Mutating a minibinder against a bacterial YlxR domain-containing protein

An arginine on one of the target's helices stood out at this site, since the starting binder met it with both acidic and hydrophobic side chains. The target was a bacterial YlxR domain-containing protein, and the binder was a helical design of 74 residues. All structures and effects described here came from computation, with nothing measured at the bench.

Target sequence: MAREHIPSACPEPSSLPGPVRTCVGCRKRAAKNELVRVTVGSDAHGHPAVVPDPAATAPGRGAHLHPTMECYDLAVRRKAFGRALRVTTGLSSAPVGEYLGSADGTAPHPRSTDRDWSSSS

Starting binder: DLAYYIDKLEKALEQKNDEKIEYLVKKILEILKENKGKGGEEDEEDEYDIEYVKIILKEYGIFDRYKKYFEEFQ

Predicted starting complex, target first:
Amino acid sequence: MAREHIPSACPEPSSLPGPVRTCVGCRKRAAKNELVRVTVGSDAHGHPAVVPDPAATAPGRGAHLHPTMECYDLAVRRKAFGRALRVTTGLSSAPVGEYLGSADGTAPHPRSTDRDWSSSS
Amino acid sequence: DLAYYIDKLEKALEQKNDEKIEYLVKKILEILKENKGKGGEEDEEDEYDIEYVKIILKEYGIFDRYKKYFEEFQ
């Protein structure tokens, strides 16, 4: 006898209970796990900068961003990082941009690792 | 909504439309005052507050023109 009922294991829509944050780039709401946290830190030269916090472990105020160059570029143009982090001095956003560019090729889910050349990061 | 009015304020600032800027500043602060009095859920992740609006106006160099509205907000 076949059991035919709708499986309840299907992914739920984005209305699932859980933490929701607003992307500072596109200003759309999204589940927190769809966004990367950024916070105040220092760049490679020691100047104040926005830095990625993908583990969400850094203390202090943070902001959230879709991990795409599109949303990053919007946030840079709108100066959204400083506004969200309540910093009025100039903040370099380069660490986040480097993180996003680097992360595209190193996602944790399986992808082809066969590369034509060494893409040392 | 607050995000809607902030987006409109940014457009008015780019257009240098002083009448729209003044209206939107007043409207945004009115909404923020209503939210302050209701004490809703709060983590450290309030995206828009009075400091956010002040920073925008300072970036455009016109905060002093509108600061009287912020003094009434407290």

That arginine, target Arg83, formed salt bridges with binder Glu10 and Glu59 and lay against binder Tyr52 and Ile56. The binder's first helix also reached target Arg27, while its acidic loop ran past target Arg21, Arg61 and Arg86. Each candidate was made by mutating the best binder so far, called the parent.

1. With I6H, E10D and E44D, the candidate scored level with the parent and was not kept. In helix 1, His6 only grazed target Arg27, as isoleucine had, and the shorter Asp10 still paired with target Arg27 but no longer with Arg83. Loop position 44 made no lasting contact either way. Elsewhere, binder Asp7 lost its salt bridge and binder Tyr48 gained packing against target Thr22, so gains may have offset losses.

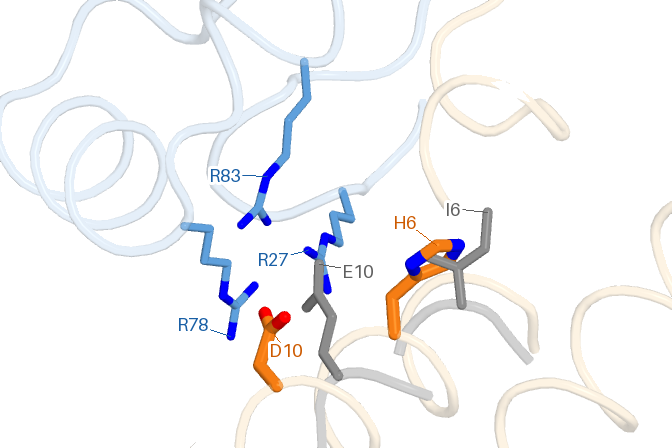
E10D and I6H with target Arg27, Arg78 and Arg83; old side chains are gray, new ones orange and target residues blue. Only one of the repeated predictions is pictured each time, with dashes for its possible hydrogen bonds; a bond that most other predictions lack is treated as absent in the text.

2. D1S made no real difference to the score, and the parent stayed. Neither aspartate nor serine at the binder's N-terminus had a steady contact with the target.

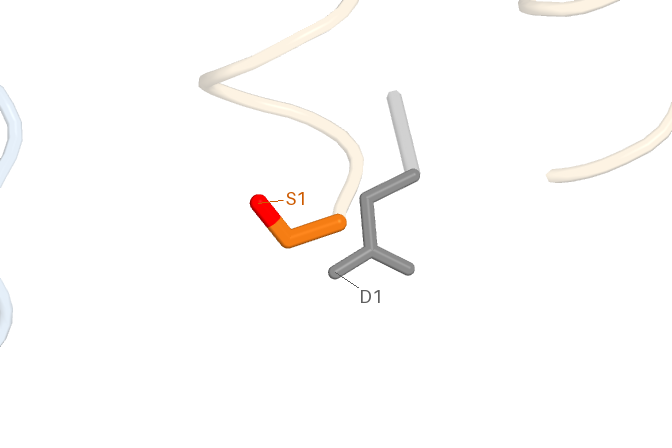
D1S, with no target residue near enough to draw.

3. The combination E44D, E45D and I56M was expected to bind about as well as the parent and was set aside. Loop residue 45 traded its salt bridge with target Arg21 for one with Arg37, hydrogen-bonded to the backbone of target Gly62, and rested against target Gly62 and His64. Binder Asp46 meanwhile lost its backbone hydrogen bonds, and Met56 took over isoleucine's contact with target Arg83.

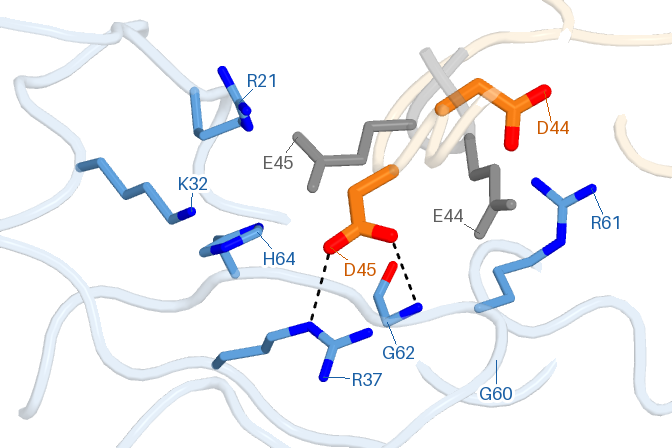
E45D and E44D near target Arg21, Arg37, Arg61, Gly62 and His64.

4. I56M alone also tied with the parent, which was retained. Methionine in helix 3 lay against target Arg83 just as isoleucine had, suggesting that either hydrophobic side chain could cover the nonpolar part of that arginine.

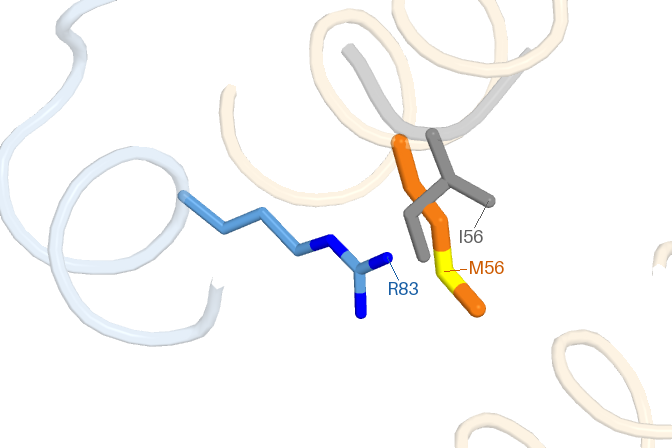
I56M beside target Arg83.

5. Y60V scored below the parent and was dropped. Tyr60 in helix 3 had only brushed target Arg83, yet the valine variant could not be placed reliably on the target. So light a contact did not explain the loss, although valine's poor fit to helices may have contributed.

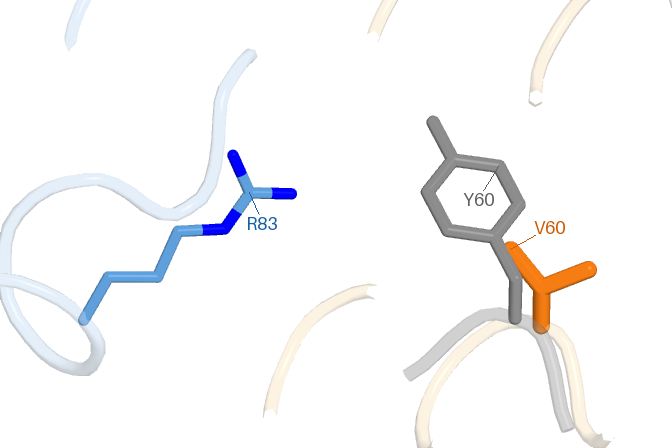
Y60V with target Arg83, the variant overlaid on the parent's pose.

6. A candidate carrying E45R, E47H and E59Q was expected to be a weaker binder and was rejected. In the parent, Glu45 and Glu59 had paired with target Arg21 and Arg83, and the backbone of Glu47 had hydrogen-bonded to target Arg86. No dependable binding mode emerged. Removing acids and adding an arginine plausibly made a poorer match to this positively charged surface.

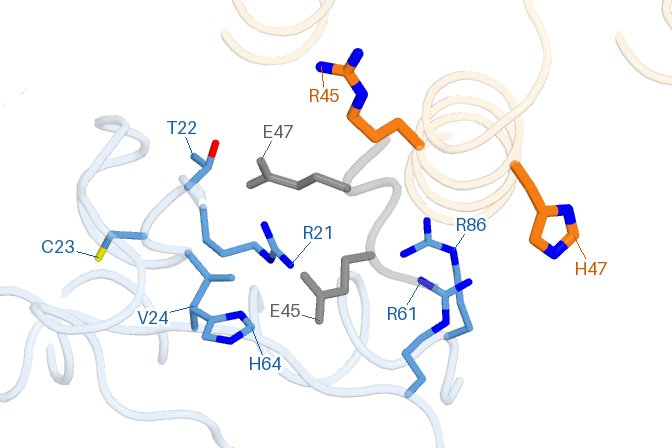
E45R and E47H overlaid on the parent's pose, near target Arg21, Arg61 and Arg86.

7. K16G, E45D and I56M left the score essentially unchanged and were not adopted. Loop position 16 stayed out of the interface, and Met56 again lay against target Arg83. Asp45 repeated its move from target Arg21 to Arg37, Gly62 and His64, apparently an equally acceptable arrangement.

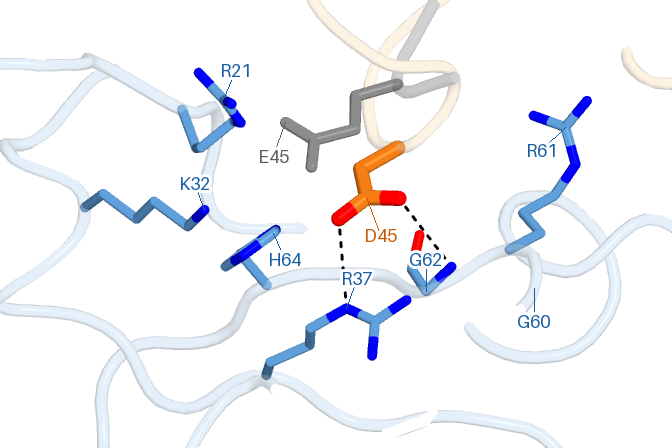
E45D among target Arg21, Arg37, Gly62 and His64.

8. E47P scored above the parent, and this candidate replaced it. Glu47 had contributed a backbone hydrogen bond to target Arg86. Proline preserved that bond and set its ring against target Thr22, Val24 and Ala84, a small uncharged patch among the arginines. Binder Tyr48 also gained packing with target Arg27, while binder Asp46 and Tyr52 lost contacts with target Arg86. The nonpolar contact, perhaps with a stiffer loop, seemed worth more than the lost charge.

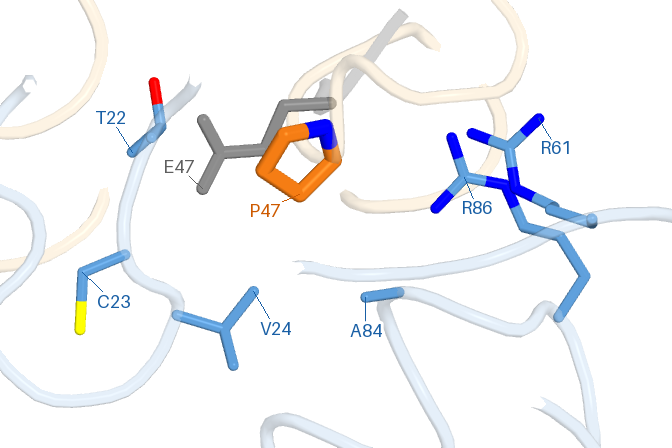
E47P with target Thr22, Val24, Ala84 and Arg86.

9. Together, E45K, Y52R and E59R scored far below the new parent and were discarded. In that parent, Glu45 rested against target His64, Tyr52 against target Arg83 and Ala84, and Glu59 formed a salt bridge with target Arg83. The candidate gave no trustworthy complex. Repulsion between the added positive charges and the target's arginines was a likely cause, though the lost aromatic packing could also have mattered.

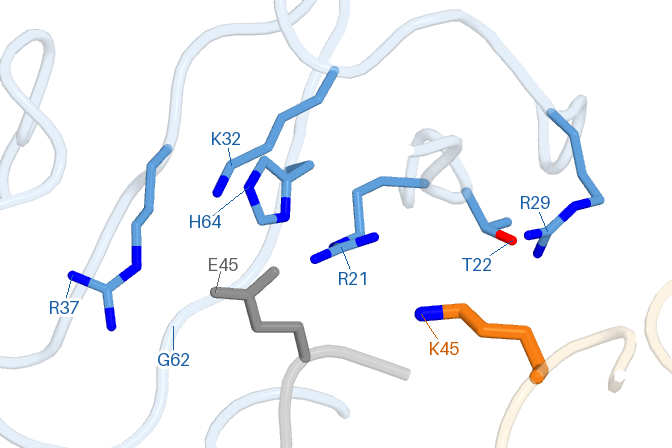
E45K overlaid on the parent's pose, near target Arg21, Arg37 and His64.

10. A3F, I56M and K58I gave what was expected to be a much stronger binder, which became the parent. Ala3 in helix 1 had hardly reached target Arg27, whereas Phe3 packed against it. In helix 3, Ile58 met target Thr88 where lysine had made no steady contact, and Met56 stayed on target Arg83. Binder Glu10 swapped target Arg27 for Lys79, and binder Tyr48 and Tyr60 gained hydrogen bonds to the target's Val24 backbone and Lys79, respectively. Since I56M alone had been neutral earlier, positions 3 and 58 were the likelier contributors, but this candidate could not separate them.

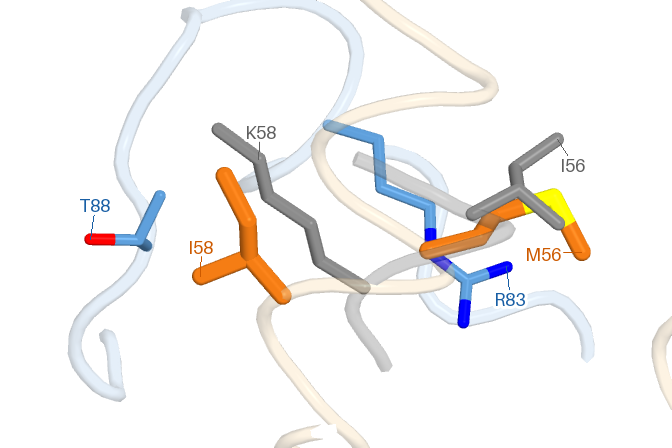
I56M and K58I with target Arg83 and Thr88.

11. D7Q was expected to be a weaker binder and was not kept. Asp7 in helix 1 had formed a salt bridge with target Arg27, but neutral glutamine found no stable partner. The hydrogen bond from binder Tyr60 to target Lys79 also disappeared. As a single mutation, this pointed to a useful charge pair at position 7.

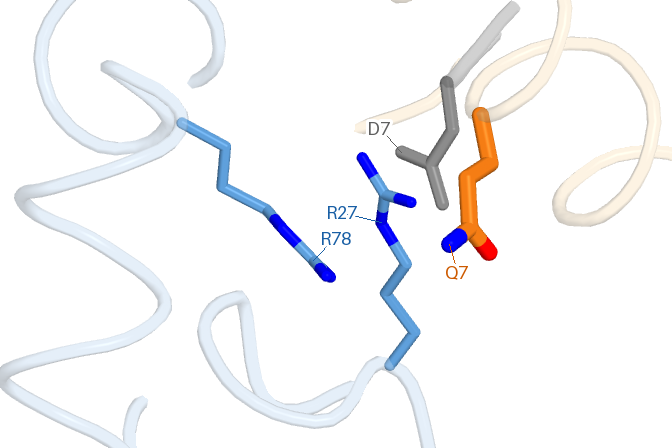
D7Q near target Arg27 and Arg78.

12. After E45P, R65K and F73Y, the score was about the same, so the parent stood. Pro45 gave up the salt bridge with target Arg21 and only skimmed target Arg61, while positions 65 and 73 in helix 4 stayed off the interface. Binder Pro47 lost its contact with target Val24, but binder Asp46 gained a hydrogen bond to target Thr22 and a salt bridge with target Arg29, possibly compensating.

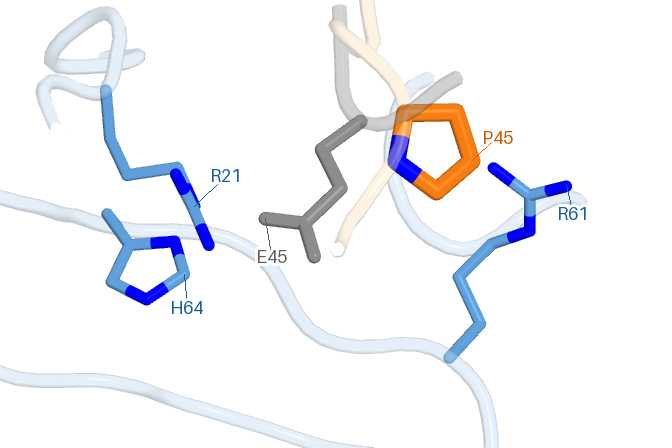
E45P with target Arg21, Arg61 and His64.

13. F3K scored far below the parent, so phenylalanine stayed. Lysine still lay against target Arg27, but it put a positive charge where an aromatic ring had been. Such rings interact well with arginine, whereas lysine would tend to repel it. The effect reached further, as binder Glu10, Tyr48 and Ile58 lost their respective contacts with target Lys79, Val24 and Thr88.

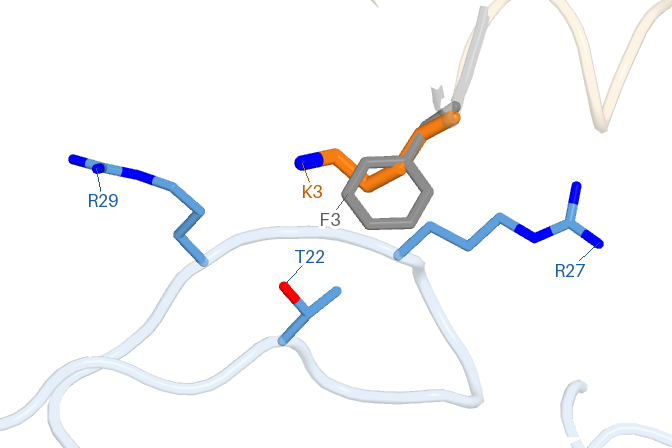
F3K near target Thr22, Arg27 and Arg29, with the parent overlaid on the candidate's pose.

14. The candidate with K36R, E42P and E59N scored above the parent, and all three mutations were carried forward. In helix 3, Asn59 hydrogen-bonded to target Arg83 in place of glutamate's salt bridge and packing. Position 36 in helix 2 and position 42 in the loop had no steady target contact before or after, and binder Tyr48 lost its hydrogen bond to target Val24. The contacts did not account for the gain. Loop stiffening by Pro42 was one possibility, but no mutation was tested alone.

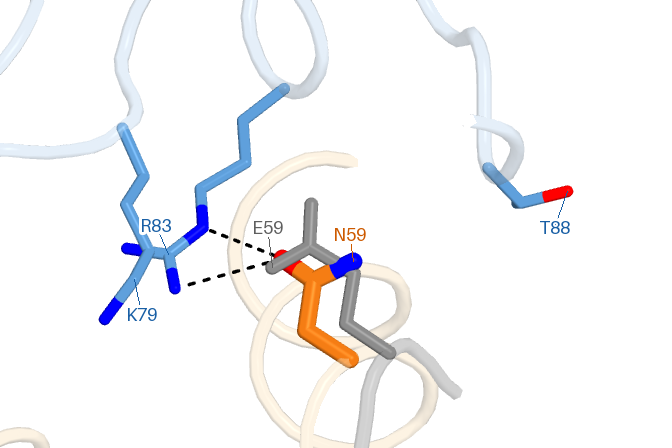
E59N with target Lys79, Arg83 and Thr88.

15. K20A, V53A and Y60A were expected to make a much weaker binder and were rejected. Lys20 in helix 2 and Val53 in helix 3 had not engaged the target, and Tyr60 had only light contact with target Lys79 and Arg83, which alanine lost. Binder Asn59 also lost its hydrogen bond to target Arg83. These changes looked small for so large a drop, and trimming the side chains may have disturbed the binder's own packing.

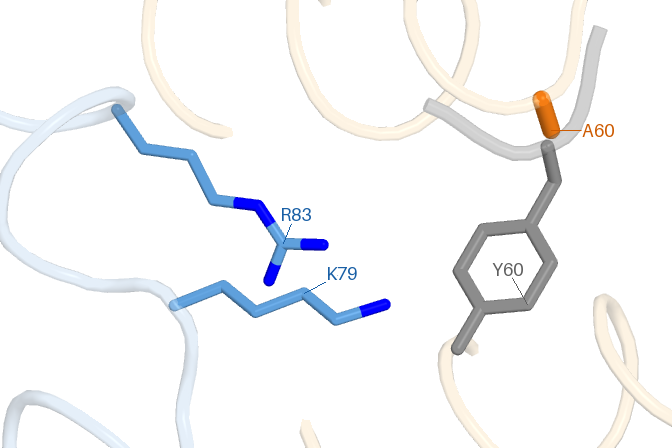
Y60A beside target Lys79 and Arg83.

16. With F3W, Y48N and E51F, the score fell far below that of the parent, which was retained. Binder Phe3, Tyr48 and Glu51 had rested against target Arg27, Thr22 and Arg86, respectively. The candidate's placement was too uncertain to show what replaced these contacts, and the loss could not be assigned to one mutation.

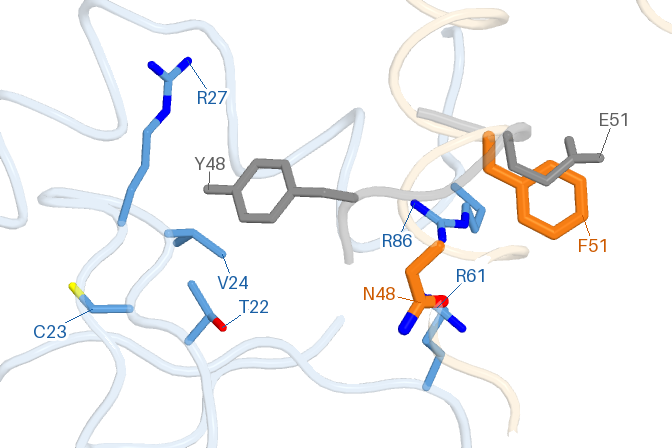
Y48N and E51F overlaid on the parent's pose, near target Thr22, Arg27 and Arg86.

17. On its own, Y48E was expected to be a far weaker binder and was dropped. The loop tyrosine had packed against target Thr22, and with glutamate no convincing binding mode was found. An extra acid might have seemed suited to so basic a target, but the ring's bulk and packing apparently mattered more here.

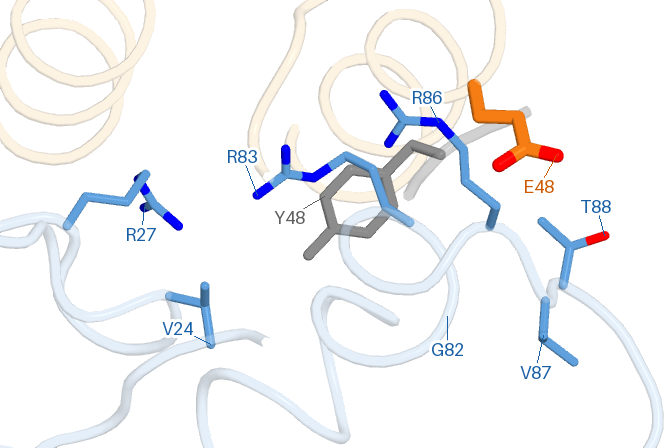
Y48E with target Val24, Arg27, Arg83 and Arg86.

18. E45P by itself scored on a par with the parent and was not adopted. Proline lost the salt bridge to target Arg21 and made no lasting contact, while binder Tyr48 regained its hydrogen bond to the backbone of target Val24. As in candidate 12, that salt bridge appeared dispensable.

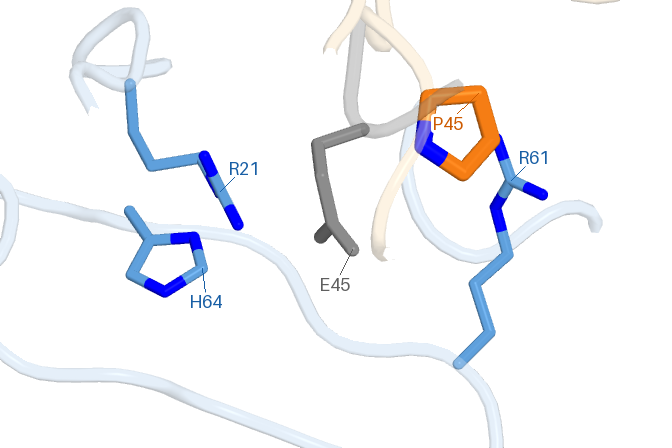
E45P near target Arg21, Arg61 and His64.

19. F3S, M56I and I58K scored far below the parent and were discarded. Ser3 scarcely reached target Arg27, Lys58 lost the packing against target Thr88, and Ile56 kept the contact with target Arg83. New contacts elsewhere, including a salt bridge from binder Glu10 to target Arg27, did not make up the difference. This near reversal of candidate 10 again suggested that Phe3, Ile58 or both mattered.

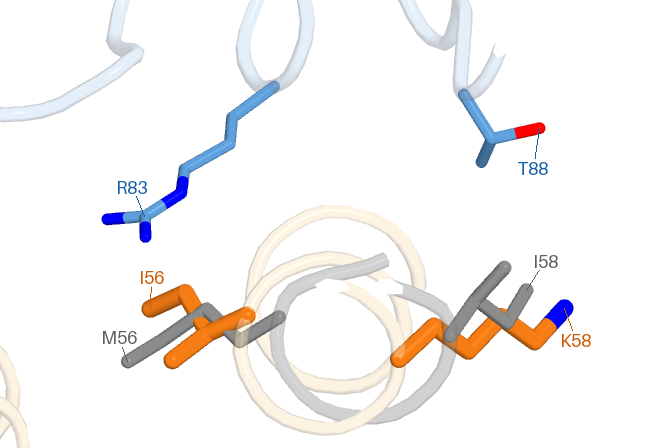
M56I and I58K with target Arg83 and Thr88.

The best design overall was candidate 14, which carried A3F, K36R, E42P, E47P, I56M, K58I and E59N. It scored far above the starting binder, and its interface was predicted with confidence.

Final binder: DLFYYIDKLEKALEQKNDEKIEYLVKKILEILKENRGKGGEPDEEDPYDIEYVKIMLINYGIFDRYKKYFEEFQ

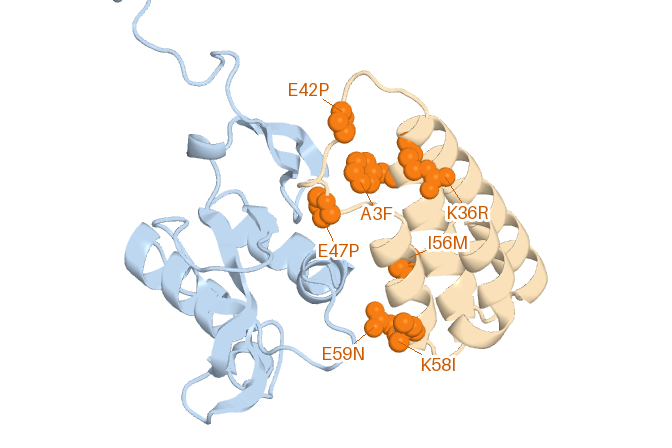
The final complex, with the target in pale blue, the binder in pale orange and side chains that differ from the start as orange spheres.

Overall, the predictions favored a binder that met this target's arginines with packing as well as opposite charge. Single mutations gave the clearest support to an aromatic Phe3 and an acidic Asp7 at target Arg27, to Pro47 against target Val24 and Ala84, and to Tyr48 against target Thr22. Along helix 3, binder Tyr52, Ile55, Met56 and Ile58 supplied a largely nonpolar face for target Arg83, Arg86 and Thr88, although their separate contributions were less certain. Binder Glu10, Asp43 and Asp49 added salt bridges, and binder Asn59 hydrogen-bonded to target Arg83.

Binder position 45 tolerated glutamate, aspartate or proline, and position 56 took isoleucine or methionine. The predictions disfavored lysine at position 3, combinations that added positive charge at positions 45, 52 and 59, neutralizing Asp7, and replacing the ring of Tyr48, even with an acid. They also favored keeping Tyr60, despite its slight contact with the target.